The starting design was a 113-residue nanobody, set against a mostly helical face of a reverse transcriptase zinc-binding domain-containing protein from Trifolium subterraneum. Binding was predicted by computer, so every structure and outcome here is modelled rather than measured.

Target sequence: MLLGMQAILFCALCGDSVESVDHLFTSCDSIFRVWYKLARWLGFQFFSPNSITSLFEGFLGISMNRKFRLGWMLVWHAAVWAIWNSRNDIIFARGTVSIVDTLVEKVKLSSWKWFLAKNPGNPCSFYEWEVQPVLCWSR

Starting nanobody: QVQLQESGGGLVQPGGSLRLSCAASGTILSDFGVGWYRQAPGKERELVASIMMDDLTLYAESVEGRFTISRDNVKNTLYLQMNSLKPEDTAMYYCRDDLTDSWGQGTQVTVSS

The two are predicted to dock like this:
């Protein structure tokens, strides 16, 4: 019997570390790769922080323009939502671990749908959103 | 327009408790991220706690276990229950609606003996 292990939850996504919010959203290997791909998609350099609050504060400082801040916040929330749902799907036996590209696609789709809901009449297609979302944000 | 009004700040002794409220009008808090931020003199504004869709909550490490964020969708109000307060929690506390990038005017919390 290993002391303390009966009460310890391990990360549902990687199984390698004790579950914590900071691990789930930042240092988990699959999740780091999700953020890296999102950064490449949005055209910014990604540094892997060790806490979710540092990651969020980085998103807050990305743009001074209110239109761009909305885009950044929508992507932030879409990413956190997708990661959290993936964790919950495993915990509650509703699915298996999503691969990195599947999570990235969920982020793009959710953020786009929320953007359209906030900006009715904006002629932003999902194709434009996937290719260069900043054009949709600046319109 | 979104309007946010914080209340519940004040002077409290170390170890004491306060409950902050943020009443919102012009938006519904239930479906997107809203949070509490603070700014101490001479420091940058920092995240304290956020509550997001599906009631996912995030806390700064310095407050985890002591503070609890919650919201009441009927009253359209965000709360921060602050327990075991320390002098380093002294700051102006702001609520923010992430969707509209809207901030309240803040409520002062002072923890001093």
């Amino acid at each position: 019997m290993l002391l303390g292990m009966q009460a310890i939850l391990f990360c549902a996504l990687c199984g390698d570390s004790v579950e914590s919010v900071d691990h789930l959203f930042t240092s988990c290997d699959s999740i780091f790769r999700v953020w890296y791909k999102l950064a490449r998609w949005l055209g910014f350099q990604f540094f892997s922080p060790n806490s979710i609050t540092s990651l969020f504060e980085g998103f807050l400082g990305i743009s001074m323009n209110r239109k761009f801040r909305l885009g950044w916040m929508l992507v932030w929330h879409a990413a956190v939502w997708a990661i959290w749902n993936s964790r919950n799907d495993i915990i509650f036996a509703r699915g298996t671990v999503s691969i990195v590209d599947t999570l990235v696609e969920k982020v793009k789709l959710s953020s786009w749908k929320w953007f359209l809901a906030k900006n009715p009449g904006n002629p932003c297609s999902f194709y434009e959103w996937e290719v260069q979302p900043v054009l949709c944000w600046s319109r | 327009q979104v309007q946010l009004q914080e209340s519940g700040g004040g002077l409290v002794q170390p170890g004491g408790s306060l409950r902050l409220s943020c009443a919102a009008s012009g938006t519904i808090l239930s479906d997107f991220g809203v949070g509490w931020y603070r700014q101490a003199p001479g420091k940058e504004r920092e995240l304290v706690a956020s509550i997001m869709m599906d009631d996912l909550t995030l806390y700064a490490e310095s407050v985890e276990g002591r503070f609890t964020i919650s919201r009441d969708n009927v009253k359209n109000t965000l709360y921060l229950q602050m327990n075991s307060l320390k002098p380093e929690d002294t700051a102006m506390y702001y609520c923010r609606d992430d969707l509209t990038d809207s901030w309240g005017q803040g409520t002062q919390v002072t923890v001093s003996s």

Numbering runs sequentially along each chain. The nanobody's CDR1 and CDR2 covered an aromatic-rich patch including the target's His77, Trp81, Trp84 and Trp114. Its framework residues Tyr37 and Leu47 rested on the target's Phe56, while Asp101 in CDR3 formed a salt bridge with the target's Arg69.

The first mutant combined Leu56Phe in CDR2 with Asp98Phe in CDR3, and predicted affinity increased. The nanobody's Leu56 had touched the target's Phe25 and Trp84; in a shifted pose, its replacement lay against His77, Val80, Trp81 and Trp84. Position 98 gave up a hydrogen bond to the target's His77 and settled on the target's Phe56. Both rings plausibly suited these hydrophobic surroundings, though their contributions could not be separated. This became the template, the design on which further mutations were made.

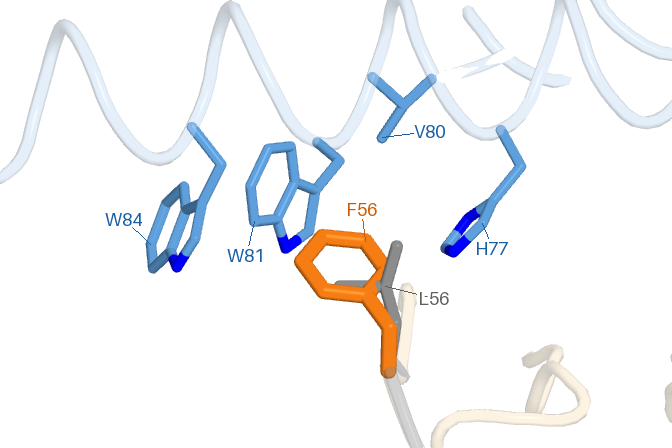
Leu56Phe near the target's His77, Val80, Trp81 and Trp84 (blue), with the old side chain (gray) overlaid on the new pose and the new one in orange. Each close-up shows one of several predicted models, with close polar atoms joined by dashes; a bond that most other predictions lack is treated as absent in the text.

With Met52Asp and Met53Val in CDR2 and Arg96Tyr and Phe98Ile in CDR3, predicted binding was far weaker. No reliable pose emerged. In the template, both methionines touched the target's His77 and Arg96 paired with its Glu57, so lost packing and a lost salt bridge may both have mattered.

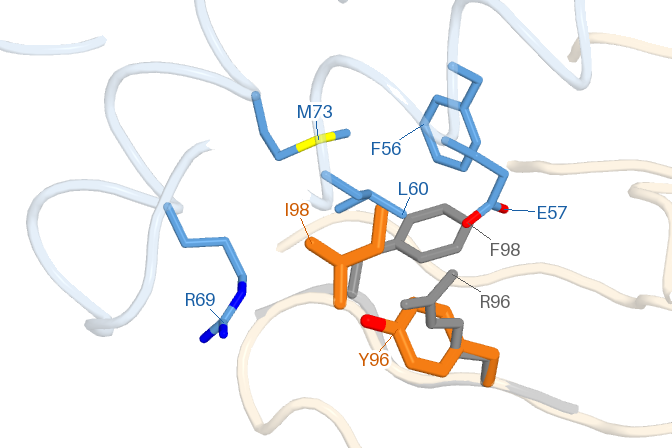
Phe98Ile and Arg96Tyr overlaid on the template's pose, near the target's Phe56, Glu57, Leu60, Arg69 and Met73.

A mutant carrying Phe56Met, Arg96Phe, Phe98Met and Asp101Ile underperformed badly in silico and could not be placed with confidence. It removed both newly added rings, along with the charges facing the target's Glu57 and Arg69. Hydrophobicity alone was apparently not enough.

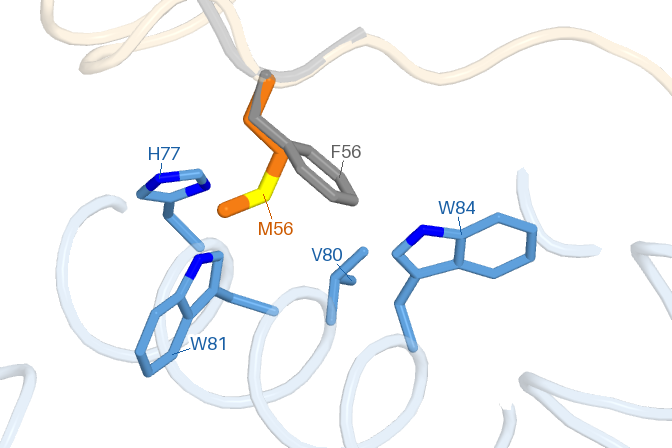
Phe56Met overlaid on the template's pose, beside the target's His77, Val80, Trp81 and Trp84.

Next came Phe32Ile, Met52Phe, Leu58Ser and Phe98Asn, and predicted affinity decreased sharply. The pose was uncertain. Leu58 in CDR2 had covered the target's Phe25, Ile52 and Val80, and Phe98 the target's Phe56, so small polar replacements probably fitted poorly.

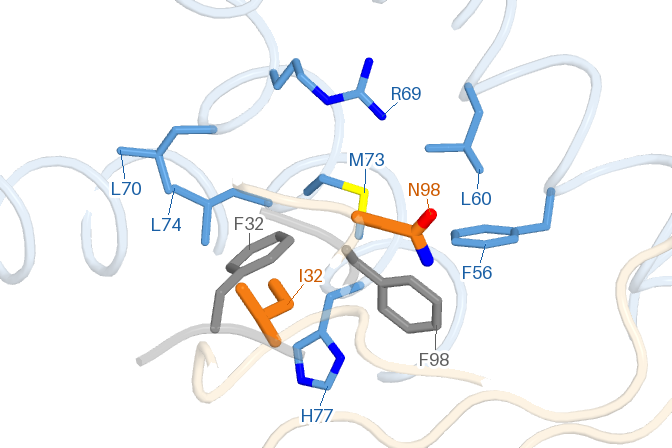
Phe32Ile and Phe98Asn, with the target's Phe56, Leu60, Arg69, Leu70, Met73, Leu74 and His77.

Asp31Glu in CDR1 left predicted binding essentially unchanged. Either residue hydrogen-bonded to the target's Lys118 through its backbone, a contact that did not need a longer acidic side chain. The template kept Asp31.

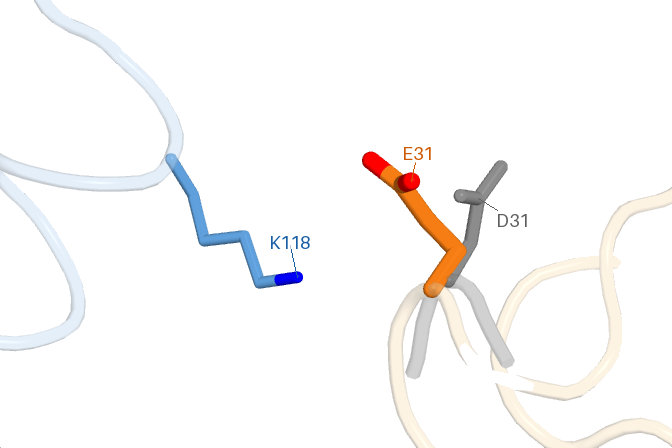
Asp31Glu beside the target's Lys118.

Thr100Glu in CDR3 outperformed the template in silico. The threonine had only grazed the target's Arg69, whereas glutamate lay along Arg66 and formed a salt bridge with it, a likely source of the gain. The nanobody's Glu61 also picked up a hydrogen bond to the backbone of the target's Asp22. The mutation was carried forward.

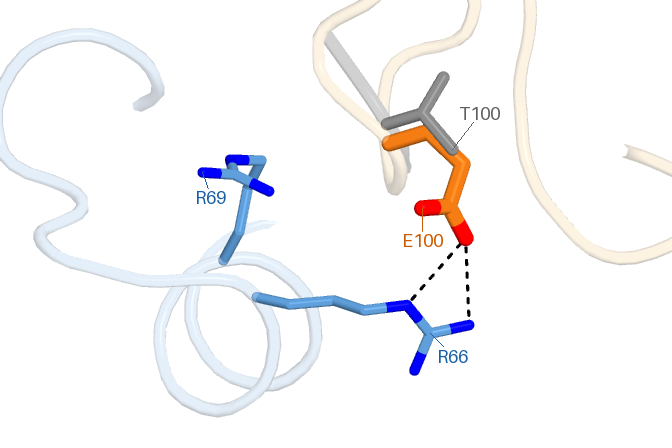
Thr100Glu with the target's Arg66 and Arg69.

When Phe32Val, Met53Asn, Leu99Tyr and Asp101Asn were combined, predicted binding was much weaker, with no dependable pose. Phe32 had covered the target's Leu70, Met73 and Leu74, Met53 its His77 and Trp114, and Leu99 its Arg66 and Leu70. Disturbing so much packing at once left the cause unclear.

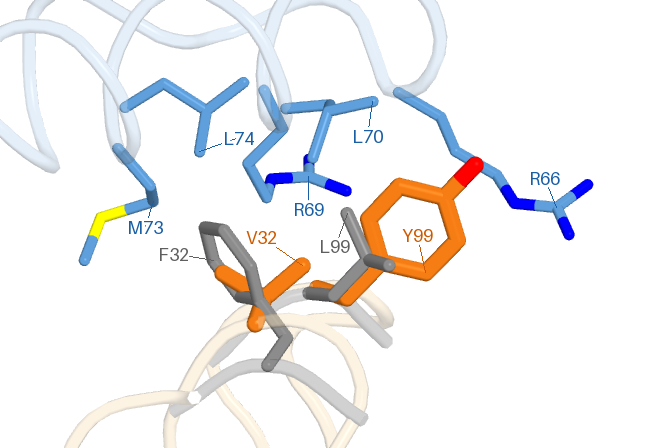
Leu99Tyr and Phe32Val near the target's Arg66, Arg69, Leu70, Met73 and Leu74.

The pair Phe56Gly and Phe98Tyr brought a large decrease in predicted affinity and left the pose unresolved. Glycine offered no side chain to the target's tryptophans, while tyrosine added a hydroxyl where Phe98 had met the target's nonpolar Phe56 and Met73. Either could have been costly.

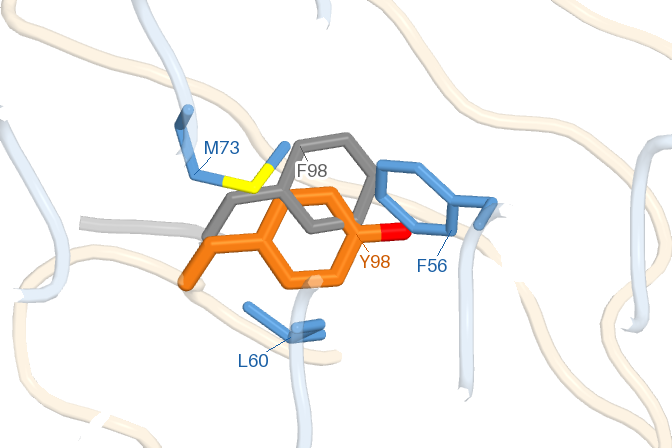
Phe98Tyr with the target's Phe56, Leu60 and Met73.

With Ile28Thr, Asp31Tyr and Phe32Leu in CDR1 and Tyr59His in CDR2, predicted affinity increased greatly. Tyr31 kept the backbone hydrogen bond to the target's Lys118 and now also packed against it, as an aromatic ring can along a lysine's hydrocarbon stem. Leu32 covered the same target residues as the phenylalanine had, and Met53 gained contact with the target's Leu74. Position 28 still made no consistent contact, and 59 only brushed the target's Val21. That pointed to positions 31 and 32, although neither mutation was tested alone. All four entered the template.

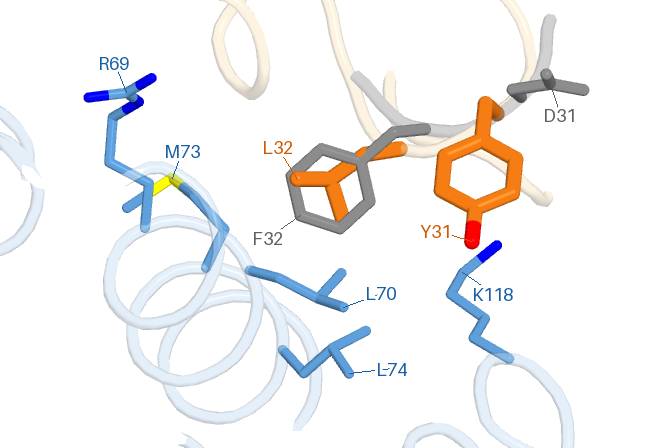
Phe32Leu and Asp31Tyr with the target's Arg69, Leu70, Met73, Leu74 and Lys118.

Arg96Tyr and Leu99Tyr, both in CDR3, underperformed by a wide margin in silico. No trustworthy pose was found. Tyrosine could not reproduce Arg96's salt bridge to the target's Glu57, and may have been too bulky for Leu99's place against the target's Arg66 and Leu70.

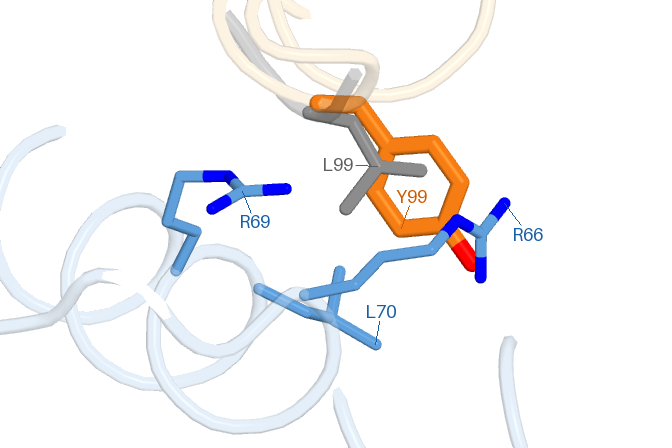
Leu99Tyr overlaid on the template's pose, near the target's Arg66, Arg69 and Leu70.

Predicted binding was weaker with Tyr31Asp and Leu32Tyr. Asp31 retained the backbone hydrogen bond, but neither it nor Met53 packed against the target's Lys118 any longer. Tyr32 touched the target's Leu70 and lost Met73 and Leu74, suggesting a poor fit for a large, partly polar ring.

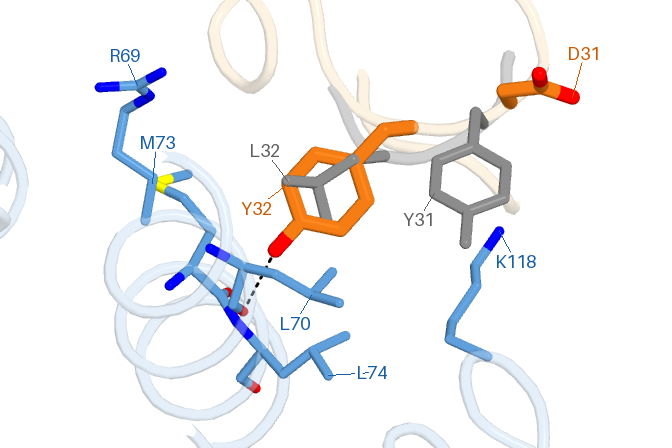
Leu32Tyr and Tyr31Asp with the target's Arg69, Leu70, Met73, Leu74 and Lys118.

Tyr31Ala together with Leu32Phe decreased predicted affinity steeply. Alanine also kept only the backbone bond to the target's Lys118. Phe32 reached the same residues as leucine, but Met53 left the target's Leu74 and Lys118 for His77, and Phe98 lost the target's Met73. The CDR1 pair may therefore have influenced how the neighboring loops sat.

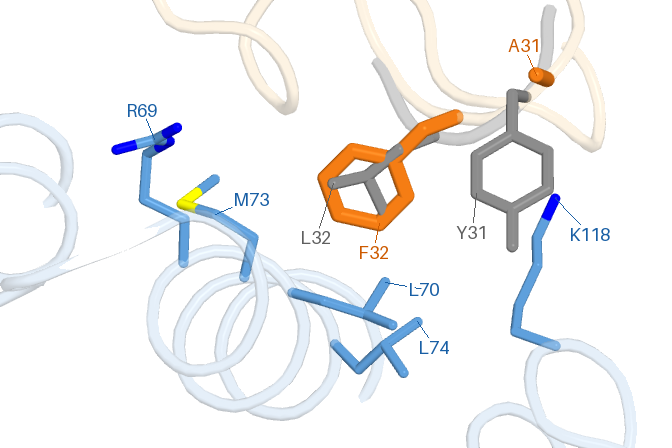
Leu32Phe and Tyr31Ala with the target's Arg69, Leu70, Met73, Leu74 and Lys118.

On its own, Leu99Phe made predicted binding far weaker. The ring kept leucine's contacts and added packing on the target's Arg69 and Met73. Elsewhere, however, the hydrogen bonds from Tyr31 to the target's Lys118 and from Asp54 to its His77 disappeared, and Leu32 lost the target's Leu74. The extra bulk seems to have gained local contact at the expense of the wider fit.

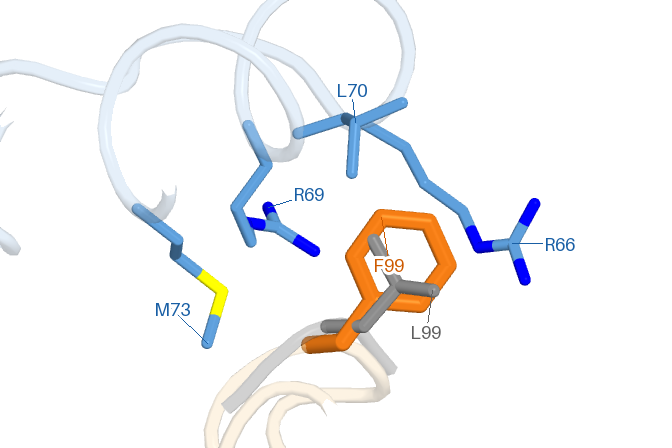
Leu99Phe among the target's Arg66, Arg69, Leu70 and Met73.

The single CDR2 mutation Met52Thr heavily underperformed the template in silico. Methionine had packed against the target's His77, and threonine hydrogen-bonded to it instead. Meanwhile, the nanobody's Asp54 lost both its hydrogen bond and its packing with that histidine, so the new polar contact apparently displaced a more useful arrangement.

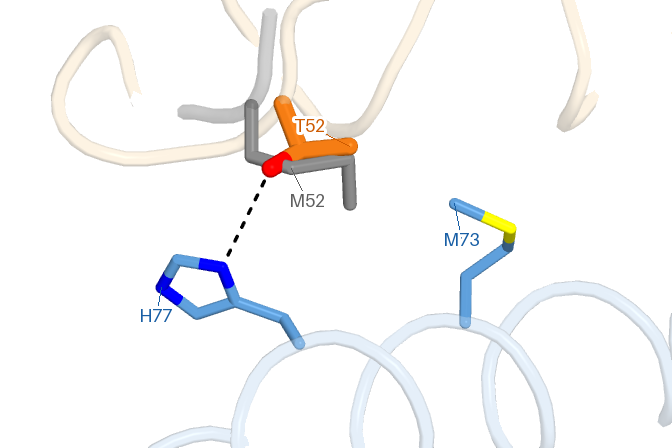
Met52Thr beside the target's Met73 and His77.

For Tyr31Arg, Leu32Tyr, Phe56Val and Leu99Ala, predicted affinity decreased drastically, and no convincing pose remained. Arginine would have brought a like charge near the target's Lys118, while valine and alanine offered less surface to its tryptophan patch and Leu70, respectively. No single cause could be identified.

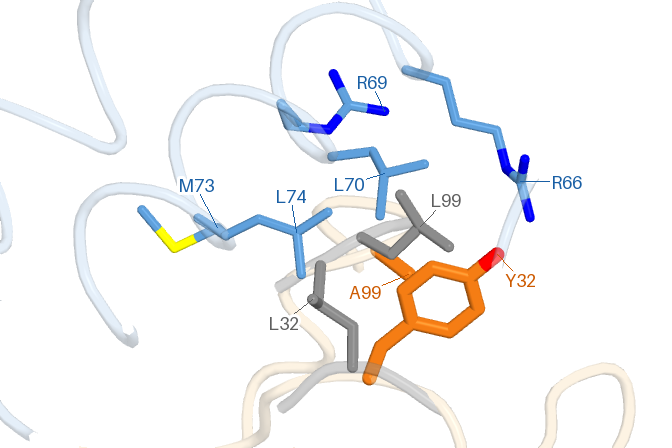
Leu32Tyr and Leu99Ala overlaid on the template's pose, near the target's Arg66, Arg69, Leu70, Met73 and Leu74.

Restoring two starting residues through Leu32Phe and Glu100Thr gave much weaker predicted binding. Thr100 could not keep the salt bridge to the target's Arg66, and Phe32 missed the target's Leu70. Met53 again lost the target's Leu74 and Lys118, and the nanobody's Phe56 slipped off Trp81. The result fitted the earlier benefit of Glu100 and hinted that leucine was the better size at 32.

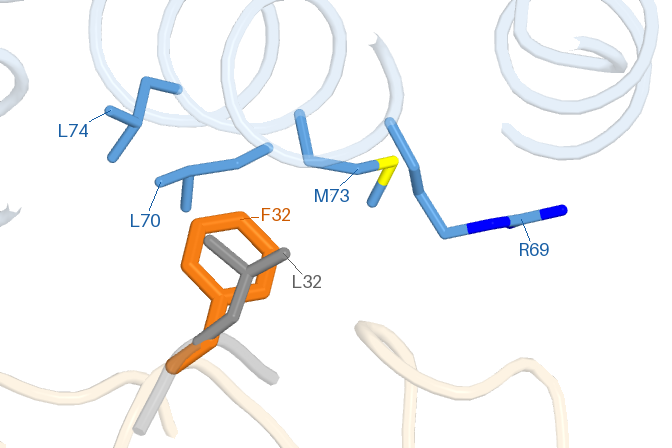
Leu32Phe with the target's Arg69, Leu70, Met73 and Leu74.

The best design overall carried Ile28Thr, Asp31Tyr, Phe32Leu, Leu56Phe, Tyr59His, Asp98Phe and Thr100Glu. It far outperformed the starting nanobody in silico, with a confidently modelled interface.

Final nanobody: QVQLQESGGGLVQPGGSLRLSCAASGTTLSYLGVGWYRQAPGKERELVASIMMDDFTLHAESVEGRFTISRDNVKNTLYLQMNSLKPEDTAMYYCRDFLEDSWGQGTQVTVSS

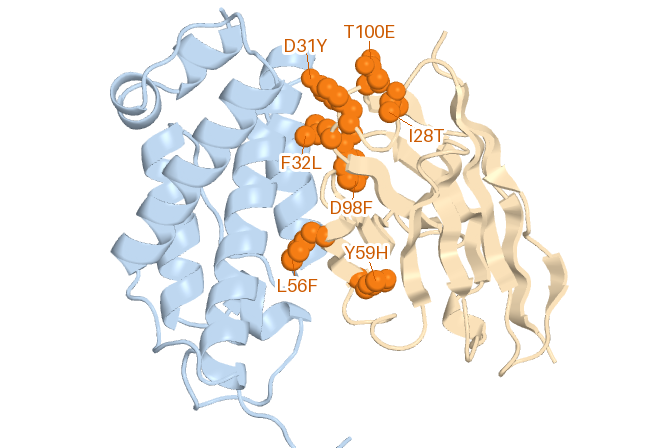
The final complex, with the target in pale blue, the nanobody in pale orange and side chains that differ from the start as orange spheres.

For this target, the predictions favored a closely fitted hydrophobic center. Phenylalanine at nanobody position 56 faced the target's Val80, Trp81 and Trp84, and another at 98 faced its Phe56 and Met73. Leucines at 32, 58 and 99 covered the adjoining surface, while Met52 and Asp54 met the target's His77 and Met53 reached its Leu74 and Trp114. Around that center, the favored partners were Tyr31 for the target's Lys118, Arg96 for its Glu57 and Glu100 for its Arg66.

Single mutations gave the firmest evidence: the predictions favored glutamate over threonine at 100, leucine over phenylalanine at 99 and methionine over threonine at 52. Combined mutations argued more tentatively against aromatic rings at 32, smaller or polar residues at 56, 58 and 98, and removing the charge at 96. Above all, the predictions favored new contacts that left the neighboring ones intact.